# Redesigning an antibody Fv against an ABM domain-containing protein

The target is an ABM domain-containing protein: MTISVIANIKAKSDQKETLEALLKSVIEPTLQEEGCLKYELYISENDSSRYFFLEEWRSREDLNIHLASDYIQSLFGNIQSLIESSDIVEIKKI

The starting Fv, numbered sequentially along each chain: VH: EVQLVESGGGLVQPGGSLRLSCAASGFTVFKYAIHWVRQAPGKGLEWVGLIFESFSDLIYDPKFQDRATISADNSKNTAYLQMNSLRAEDTAVYYCARSKSVILEYWGQGTLVTVSS VL: DIQMTQSPSSLSASVGDRVTITCRASRDINKWVNWYQQKPGKAPKVLIYYASRLVEGVPSRFSGSGSGTDYTLTISSLQPEDFATYYCLQNYQRQYTFGQGTKVEIK

In silico complex, binder last:
């Protein structure tokens, strides 16, 4: 069954521009993955340092493949020093 | 069309150095992981390392970390492998490859390096 | 680091035969293994990723299986174009290690 994900990522106060550029850079390659059904980046209207990914994946296996890709592993390794917090949750419609 | 072309191979004396080029077309080297893989004549494949320029990531197999430098020049859309202190065992065909997700899907044709006196 | 032991190193087979090639990792690699085919004078070509996922355009006679440390590539009915050398590649946690290769030859 499909997997829906929300990732909530807060930039450190002086790292917003750097973080945003890296987050944007993974959108195109992610959308080209066969198992990616949705991958959209948003910024909070209430906190300009807070970003959200809204994602949908065809299967658990497809999500795991995405997370293991060179570009996602590089992203995770590079953003740790740029973020204040992150919260990644799987969700379902009720 | 995605293409990769290696060049810069040739005959090198032991102890020498050389720089291999991986010229890319159909995509921007800056935005993808570029891997280097080699194959000694009659032998198997051996991973050397990768560069992911947009993330400033460099990863090497520990076997090569002291002698290899992988770099990229975004203005030339080209990745490089510099090898120093070459030995006869470094004789091989050297390939560059671009990943697609978790796969090395796009490969060049390879360039031969021969180390002999 | 993770070592990959591939077996056999070579085998002889006839067209139509079922061929099985194995790779064993020195530790659990959680299905992060890909399989490559290489013909003489050519760059490798990926066949299977994530242990069992077939790459688009690869014939269905190729299949992969395994978990933990033990992984298998199977060719269900060998064809003339399948005589080549096959490699496993583990890519767990951004470490990359090829097996030694298996040469499949005409009997």
């Amino acid at each position: 069954m499909t997997i829906s994900v929300i990732a909530n990522i807060k930039a450190k106060s002086d790292q917003k521009e750097t973080l945003e550029a890296l987050l944007k850079s993974v959108i195109e390659p992610t959308l080209q993955e066969e198992g990616c059904l949705k991958y959209e980046l948003y910024i909070s209207e209430n906190d300009s340092s807070r970003y959200f990914f809204l994602e949908e994946w065809r299967s658990r296996e497809d999500l795991n493949i995405h997370l293991a890709s060179d570009y996602i592993q590089s992203l995770f390794g590079n953003i740790q020093s740029l973020i204040e917090s992150s919260d990644i949750v799987e969700i379902k419609k009720i | 069309e995605v293409q990769l072309v290696e060049s810069g191979g040739g005959l090198v004396q032991p102890g020498g150095s050389l720089r291999l080029s991986c010229a890319a077309s159909g995509f921007t080297v800056f935005k993808y992981a570029i891997h280097w893989v080699r194959q000694a004549p009659g032998k198997g494949l051996e991973w050397v390392g990768l560069i992911f320029e947009s993330f400033s990531d460099l990863i090497y197999d520990p076997k090569f970390q002291d002698r290899a430098t992988i770099s990229a020049d975004n203005s030339k859309n080209t990745a490089y492998l510099q090898m120093n202190s070459l030995r006869a065992e470094d004789t091989a065909v050297y390939y560059c490859a671009r990943s697609k997700s978790v796969i090395l899907e796009y490969w060049g044709q390879g360039t031969l390096v021969t180390v002999s006196s | 680091d993770i070592q990959m032991t591939q077996s056999p190193s070579s085998l002889s087979a006839s067209v139509g035969d079922r061929v099985t090639i194995t790779c064993r990792a020195s530790r659990d690699i959680n299905k992060w293994v890909n399989w490559y085919q290489q013909k003489p004078g050519k760059a490798p070509k990926v066949l299977i990723y994530y242990a069992s996922r077939l790459v688009e355009g690869v014939p269905s006679r190729f299949s992969g299986s395994g978990s933990g440390t033990d992984y298998t590539l199977t060719i269900s009915s060998l064809q003339p174009e399948d005589f080549a050398t096959y490699y496993c590649l583990q890519n767990y946690q951004r470490q990359y290690t090829f097996g030694q290769g298996t040469k499949v030859e005409i009997k």

All structures and binding outcomes here come from computation, not experiment.

## Design 1

Asparagine goes in place of heavy Asp57, which hydrogen-bonds to target Ser74 and Asn78, and serine in place of light Tyr96, which hydrogen-bonds to target Asp70. Following these substitutions, the complex shows impaired predicted binding, and the starting Fv remains the current lead. The variant cannot be placed reliably. Serine may be too short to reach Asp70, but neither change is tested alone.

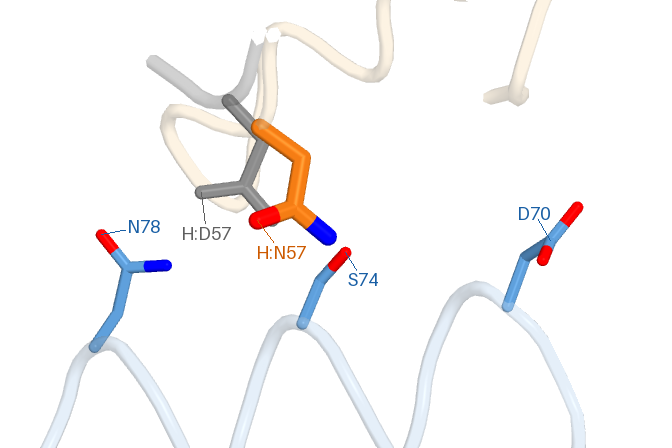
Asparagine (orange) in place of heavy Asp57 (gray), overlaid on the earlier pose with target Asp70, Ser74 and Asn78 (blue). Here and below, any dashes link polar atoms that lie close in one sampled model; the text goes by what most predictions agree on, which may be fewer bonds.

## Design 2

Asparagine goes in place of light Trp32, which lies against target Asn64, Ile65 and Ala68. Serine replaces light Arg94, which touches target Gln73 and hydrogen-bonds to Ser74. Benchmarked against the current lead, this variant ranks far lower for predicted binding and is dropped. Its pose is uncertain, but small polar residues plausibly supply neither the nonpolar surface of tryptophan nor the reach of arginine.

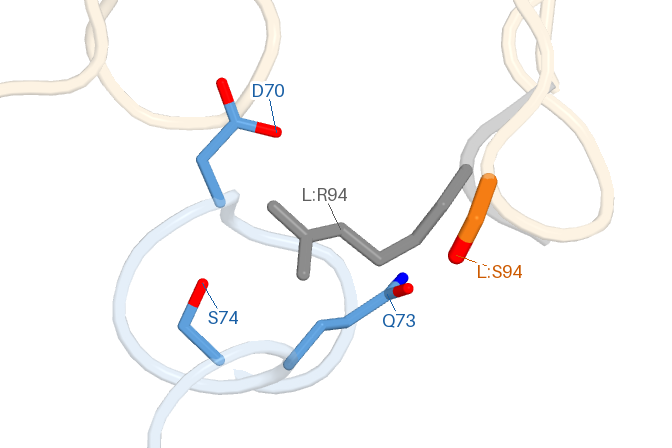
Serine in place of light Arg94, overlaid on the earlier pose with target Asp70, Gln73 and Ser74.

## Design 3

Lysine goes in place of light Tyr49, a framework residue against target Ile65. Glutamine replaces light Arg53, which forms salt bridges with target Glu61 and Asp62 near the like-charged Arg58. The pair seems inconsequential for predicted binding and is not kept. Lys49 has no lasting contact, and Gln53 grazes target Asp70. The pose has changed, so the tie does not show that the original contacts are dispensable.

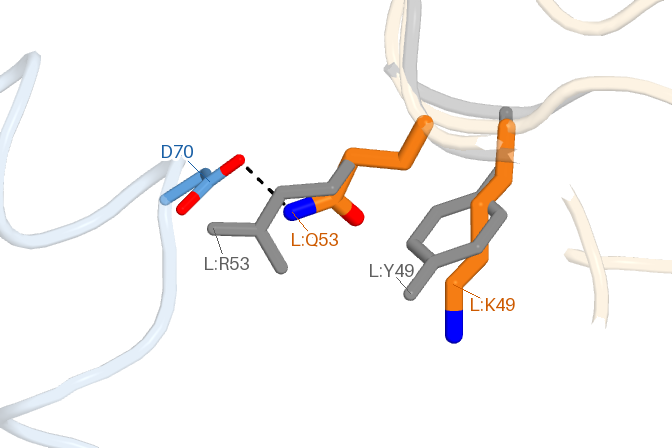
Glutamine in place of light Arg53 and lysine in place of light Tyr49, with target Asp70 and the earlier binder overlaid on the new pose.

## Design 4

Glutamate goes in place of light Asn30, a CDR-L1 residue with no persistent target contact. Following this substitution, modelled binding improves, and the variant becomes the current lead. Glu30 also stays clear of the target, so contacts do not explain the gain.

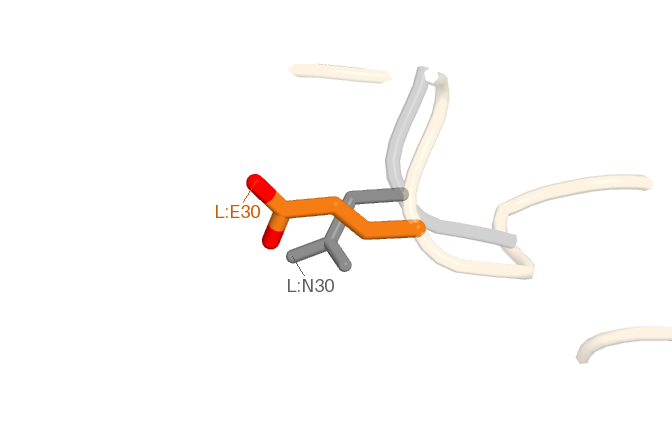
Glutamate in place of light Asn30, with no target residue near enough to draw.

## Design 5

Valine goes in place of heavy Phe55, which covers target Leu22, Ser74, Leu75 and Asn78 and makes a backbone hydrogen bond to Asn78. Leucine replaces heavy Val102, which rests on target Ile65 and Ala68. Against the current lead, the variant ranks far lower for predicted binding and is discarded. No dependable pose emerges. Valine may be too short for the leucine patch, or leucine the wrong shape at 102.

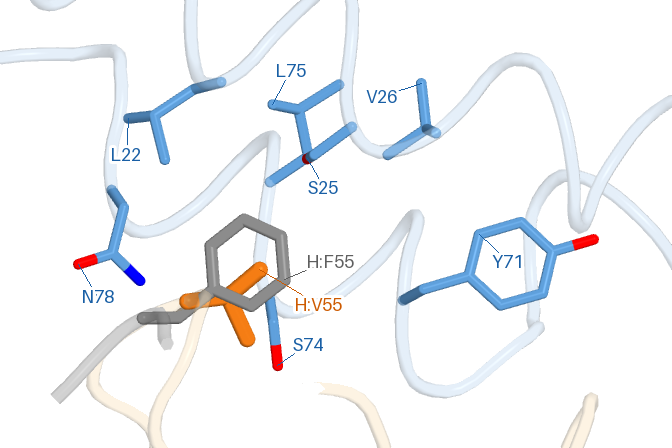
Valine in place of heavy Phe55, overlaid on the earlier pose with target Leu22, Ser74, Leu75 and Asn78.

## Design 6

Tyrosine goes in place of heavy Glu105 and leucine in place of light Asn91, both CDR3 positions without stable target contacts. The pair appears favorable to predicted binding and joins the current lead. Neither new residue engages the target. An effect on loop shape is conceivable, but the contacts offer no explanation.

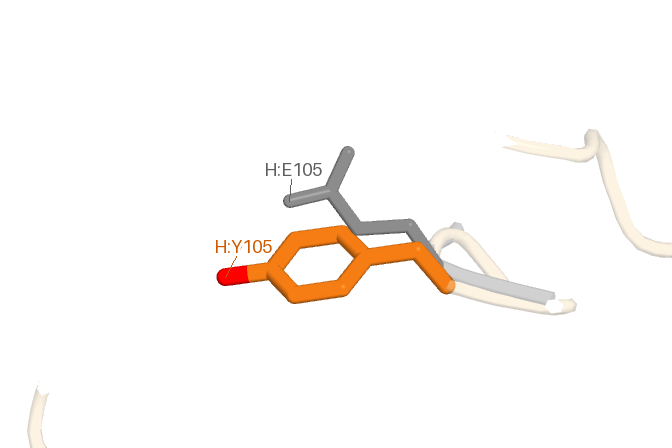
Tyrosine in place of heavy Glu105, with no target residue within drawing range.

## Design 7

Serine goes in place of light Lys31, now salt-bridged to target Glu61, and arginine in place of light Tyr49, which brushes target Glu34 and Ile65. Following these substitutions, predicted binding is greatly impaired, and both are rejected. Ser31 loses contact, while Arg49 pairs with Glu34 but sits near target Arg58. The lost Glu61 bridge, repulsion from Arg58, or both may outweigh the new pairing.

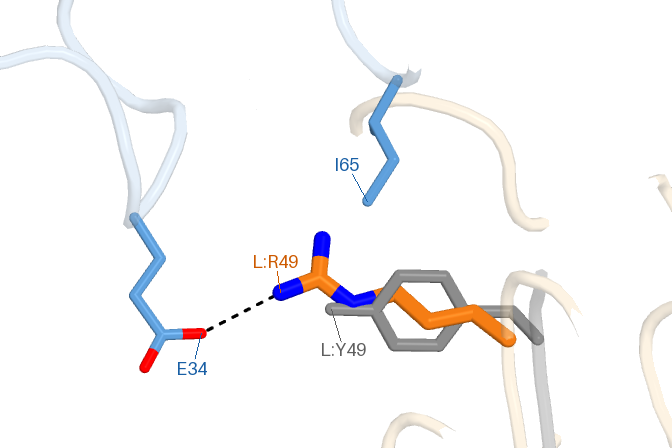
Arginine in place of light Tyr49, with target Glu34 and Ile65.

## Design 8

Histidine goes in place of heavy Phe52, which lies against target Asp70, Tyr71 and Ser74, and isoleucine in place of heavy Val102, beside target Ile65 and Ala68. The variant ranks about level with the current lead for predicted binding and is not adopted. His52 keeps only Tyr71, whereas Ile102 adds Ser69, and heavy Asp57 loses its bond to Asn78. Gains and losses may cancel.

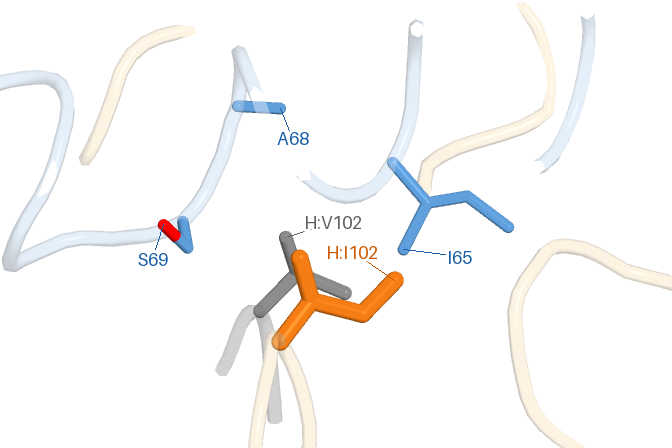
Isoleucine in place of heavy Val102, with target Ile65, Ala68 and Ser69.

## Design 9

Phenylalanine goes in place of light Tyr50, which contacts target Glu61 and Ile65. Lysine replaces light Arg53, which bridges to target Glu61 and Asp62 and touches Ile65. These substitutions seem unfavorable to predicted binding, so the current lead stands. Both new residues keep essentially the same partners, leaving the decline unexplained. The tyrosine hydroxyl or arginine's broader charged group may matter.

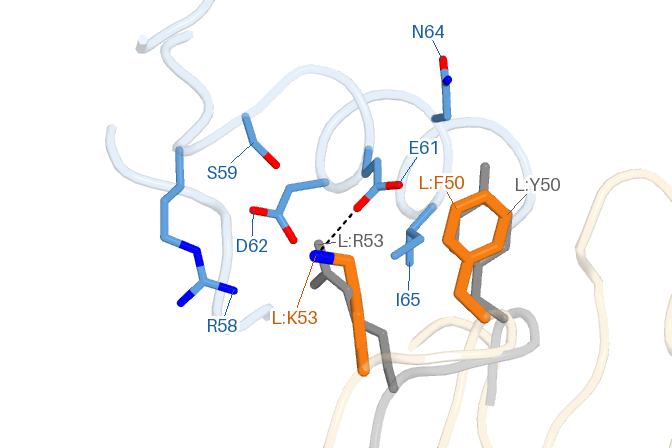
Lysine in place of light Arg53 and phenylalanine in place of light Tyr50, with target Arg58, Glu61, Asp62 and Ile65.

## Design 10

Tyrosine goes in place of heavy Phe30, which has no regular target contact, and leucine in place of light Trp32, which spans target Asn64, Ile65 and Ala68. Following these substitutions, computed binding improves, and both enter the current lead. Tyr30 stays off the target, and Leu32 touches only Ala68. Read with Design 2, this suggests that nonpolar character matters more than bulk at light 32, though neither design isolates that position.

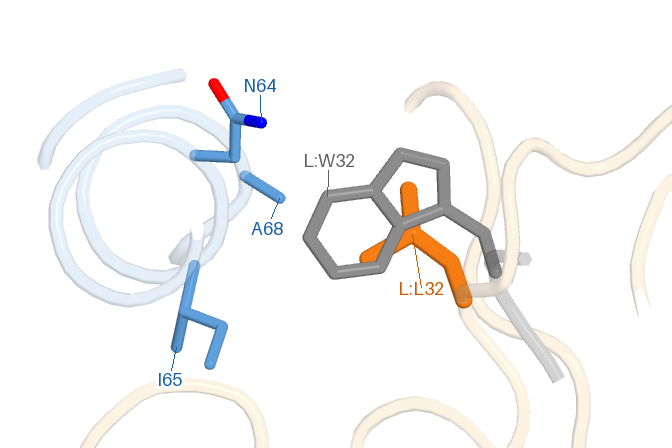
Leucine in place of light Trp32, with target Asn64, Ile65 and Ala68.

## Design 11

Isoleucine goes in place of heavy Ser101, which skims target Glu33, Ile65, Ser69 and Tyr71. Proline replaces heavy Val102, which contacts target Ile65, Ala68 and Ser69. Benchmarked against the current lead, the variant ranks lower for predicted binding and is set aside. Ile101 presses against Ser69 and Tyr71, but Pro102 retains only Ile65. Added bulk or proline's rigid backbone may unsettle CDR-H3.

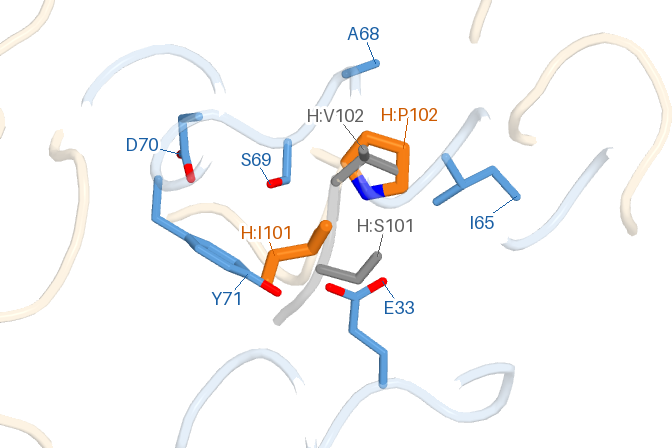
Isoleucine in place of heavy Ser101 and proline in place of heavy Val102, with target Ile65, Ala68, Ser69 and Tyr71.

## Design 12

Alanine goes in place of heavy Asp57, the partner of target Ser74 and Asn78, and phenylalanine in place of heavy Arg98, which grazes target Gln32. The pair appears to make little difference to predicted binding and is not retained. Neither new residue holds a contact, but backbone hydrogen bonds from heavy Phe55 to Asn78 and heavy Ser101 to Asp70 may compensate. Asp57 thus looks replaceable, which hints that light Tyr96 mattered more in Design 1.

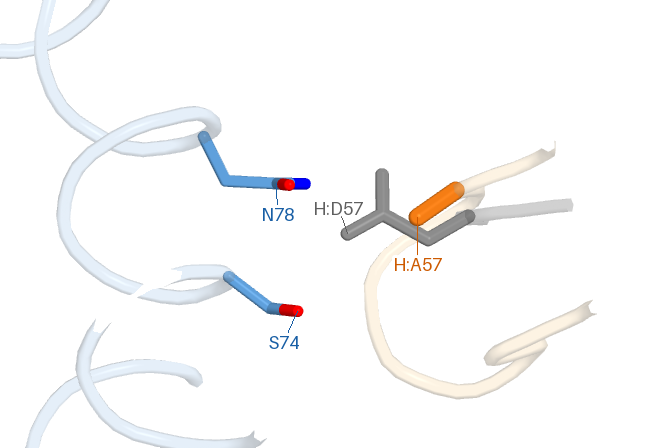
Alanine in place of heavy Asp57, with target Ser74 and Asn78.

## Design 13

Glutamate goes in place of heavy Ser54, which lightly touches target Leu22, and lysine in place of heavy Ser99, which hydrogen-bonds to target Asp70. Following these substitutions, predicted binding is essentially unchanged, as is the current lead. Glu54 brushes target Ser25, and Lys99 forms a salt bridge with Asp70. The cost of shedding water from a charged group may offset that bridge.

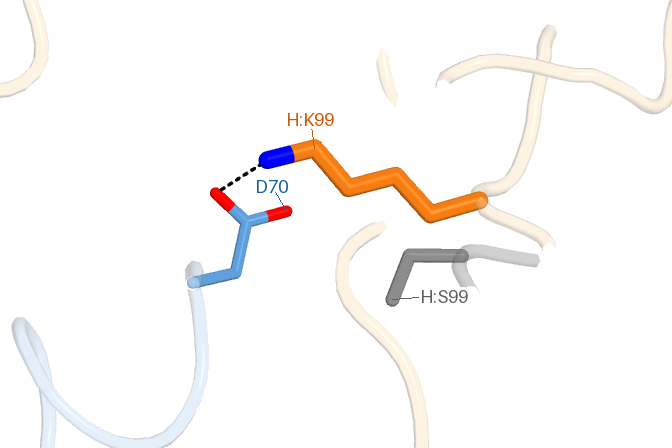
Lysine in place of heavy Ser99, with target Asp70.

## Design 14

Tyrosine goes in place of heavy His35, which hydrogen-bonds to target Asp70, and leucine in place of heavy Ser54, at the fringe of target Leu22. The variant ranks higher for predicted binding and becomes the current lead. Tyr35 preserves the Asp70 bond, and Leu54 settles against target Ser25, although heavy Ala33 loses touch with Asp70. Leucine may usefully extend the nonpolar surface beside heavy Phe55, but the credit cannot be divided.

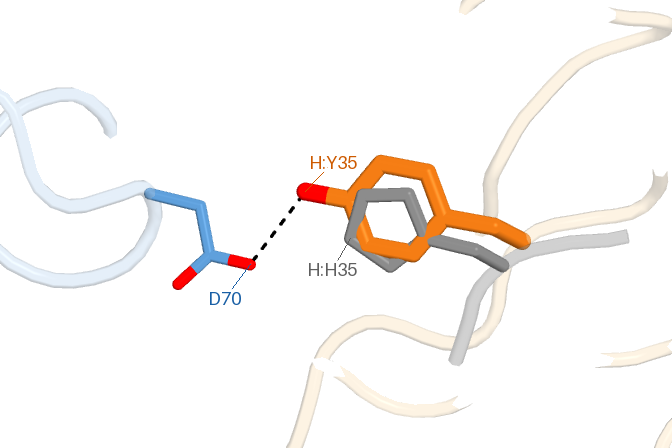
Tyrosine in place of heavy His35, with target Asp70.

## Design 15

Methionine goes in place of heavy Tyr32, which has no sustained target contact, and leucine in place of heavy Tyr35, bonded to target Asp70. These substitutions seem inconsequential for modelled binding and are not carried forward. Neither new residue engages the target. Heavy Ala33 regains contact with Asp70 and heavy Ser101 forms a backbone bond to it, perhaps making up for the missing hydroxyl.

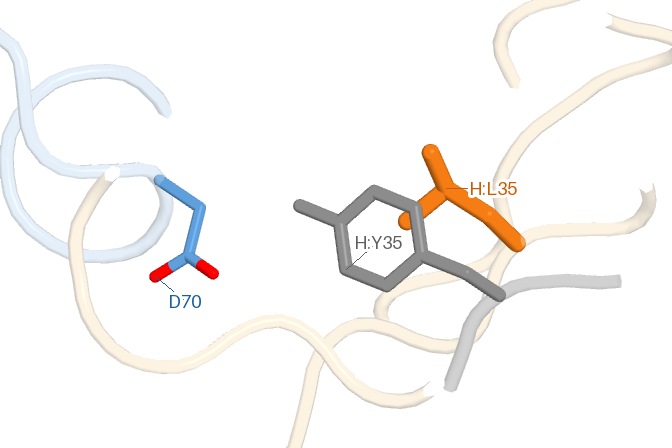
Leucine in place of heavy Tyr35, with target Asp70.

## Design 16

Methionine goes in place of heavy Phe55, which covers target Leu22, Ser74, Leu75 and Asn78, and isoleucine in place of heavy Val102, against target Ile65 and Ala68. Following these substitutions, predicted binding stays about the same, and the current lead stands. Met55 keeps Ser74 and Leu75 and bonds through the backbone to Asn78, while Ile102 again adds Ser69. Compared with Design 5, this pair may better preserve length at 55 and branching next to the backbone at 102.

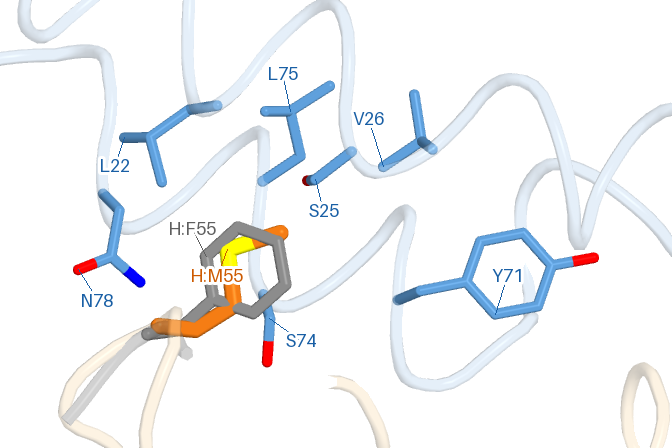
Methionine in place of heavy Phe55, with target Leu22, Ser74, Leu75 and Asn78.

## The final design and what the target wants

Design 14 is the best overall, with far better predicted binding than the start and a confidently modelled interface. It carries heavy Tyr30, Tyr35, Leu54 and Tyr105, and light Glu30, Leu32 and Leu91.

Final sequence: VH: EVQLVESGGGLVQPGGSLRLSCAASGFTVYKYAIYWVRQAPGKGLEWVGLIFELFSDLIYDPKFQDRATISADNSKNTAYLQMNSLRAEDTAVYYCARSKSVILYYWGQGTLVTVSS VL: DIQMTQSPSSLSASVGDRVTITCRASRDIEKLVNWYQQKPGKAPKVLIYYASRLVEGVPSRFSGSGSGTDYTLTISSLQPEDFATYYCLQLYQRQYTFGQGTKVEIK

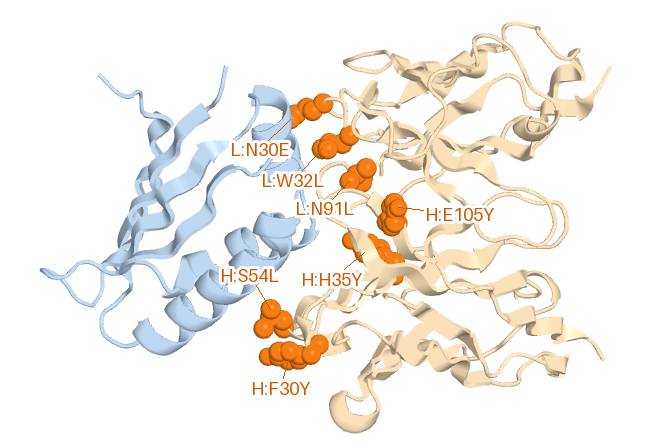
The final complex, with the target pale blue, the binder pale orange and the substituted side chains as orange spheres.

The predictions favor hydrogen-bond donors around target Asp70, supplied by heavy Tyr35 and Ser99, although the bond from 35 appears replaceable and a positive charge at 99 brings no evident gain. They favor a long nonpolar side chain, phenylalanine or methionine, at heavy 55 over target Leu75, flanked by leucine at 54 and a ring at 52. Target Ile65 and Ala68 suit valine or isoleucine at heavy 102, with leucine at light 32. The acidic target Glu61 and Asp62 are best met by light Lys31, Tyr50 and Arg53, while light Arg94 reaches Gln73 and Ser74.

The predictions disfavor shortening heavy 55, putting small polar residues at light 31, 32, 94 or 96, placing arginine at light 49 near target Arg58, and combining bulk with proline at heavy 101 and 102. Each caution rests on paired substitutions, so none is established for a single position.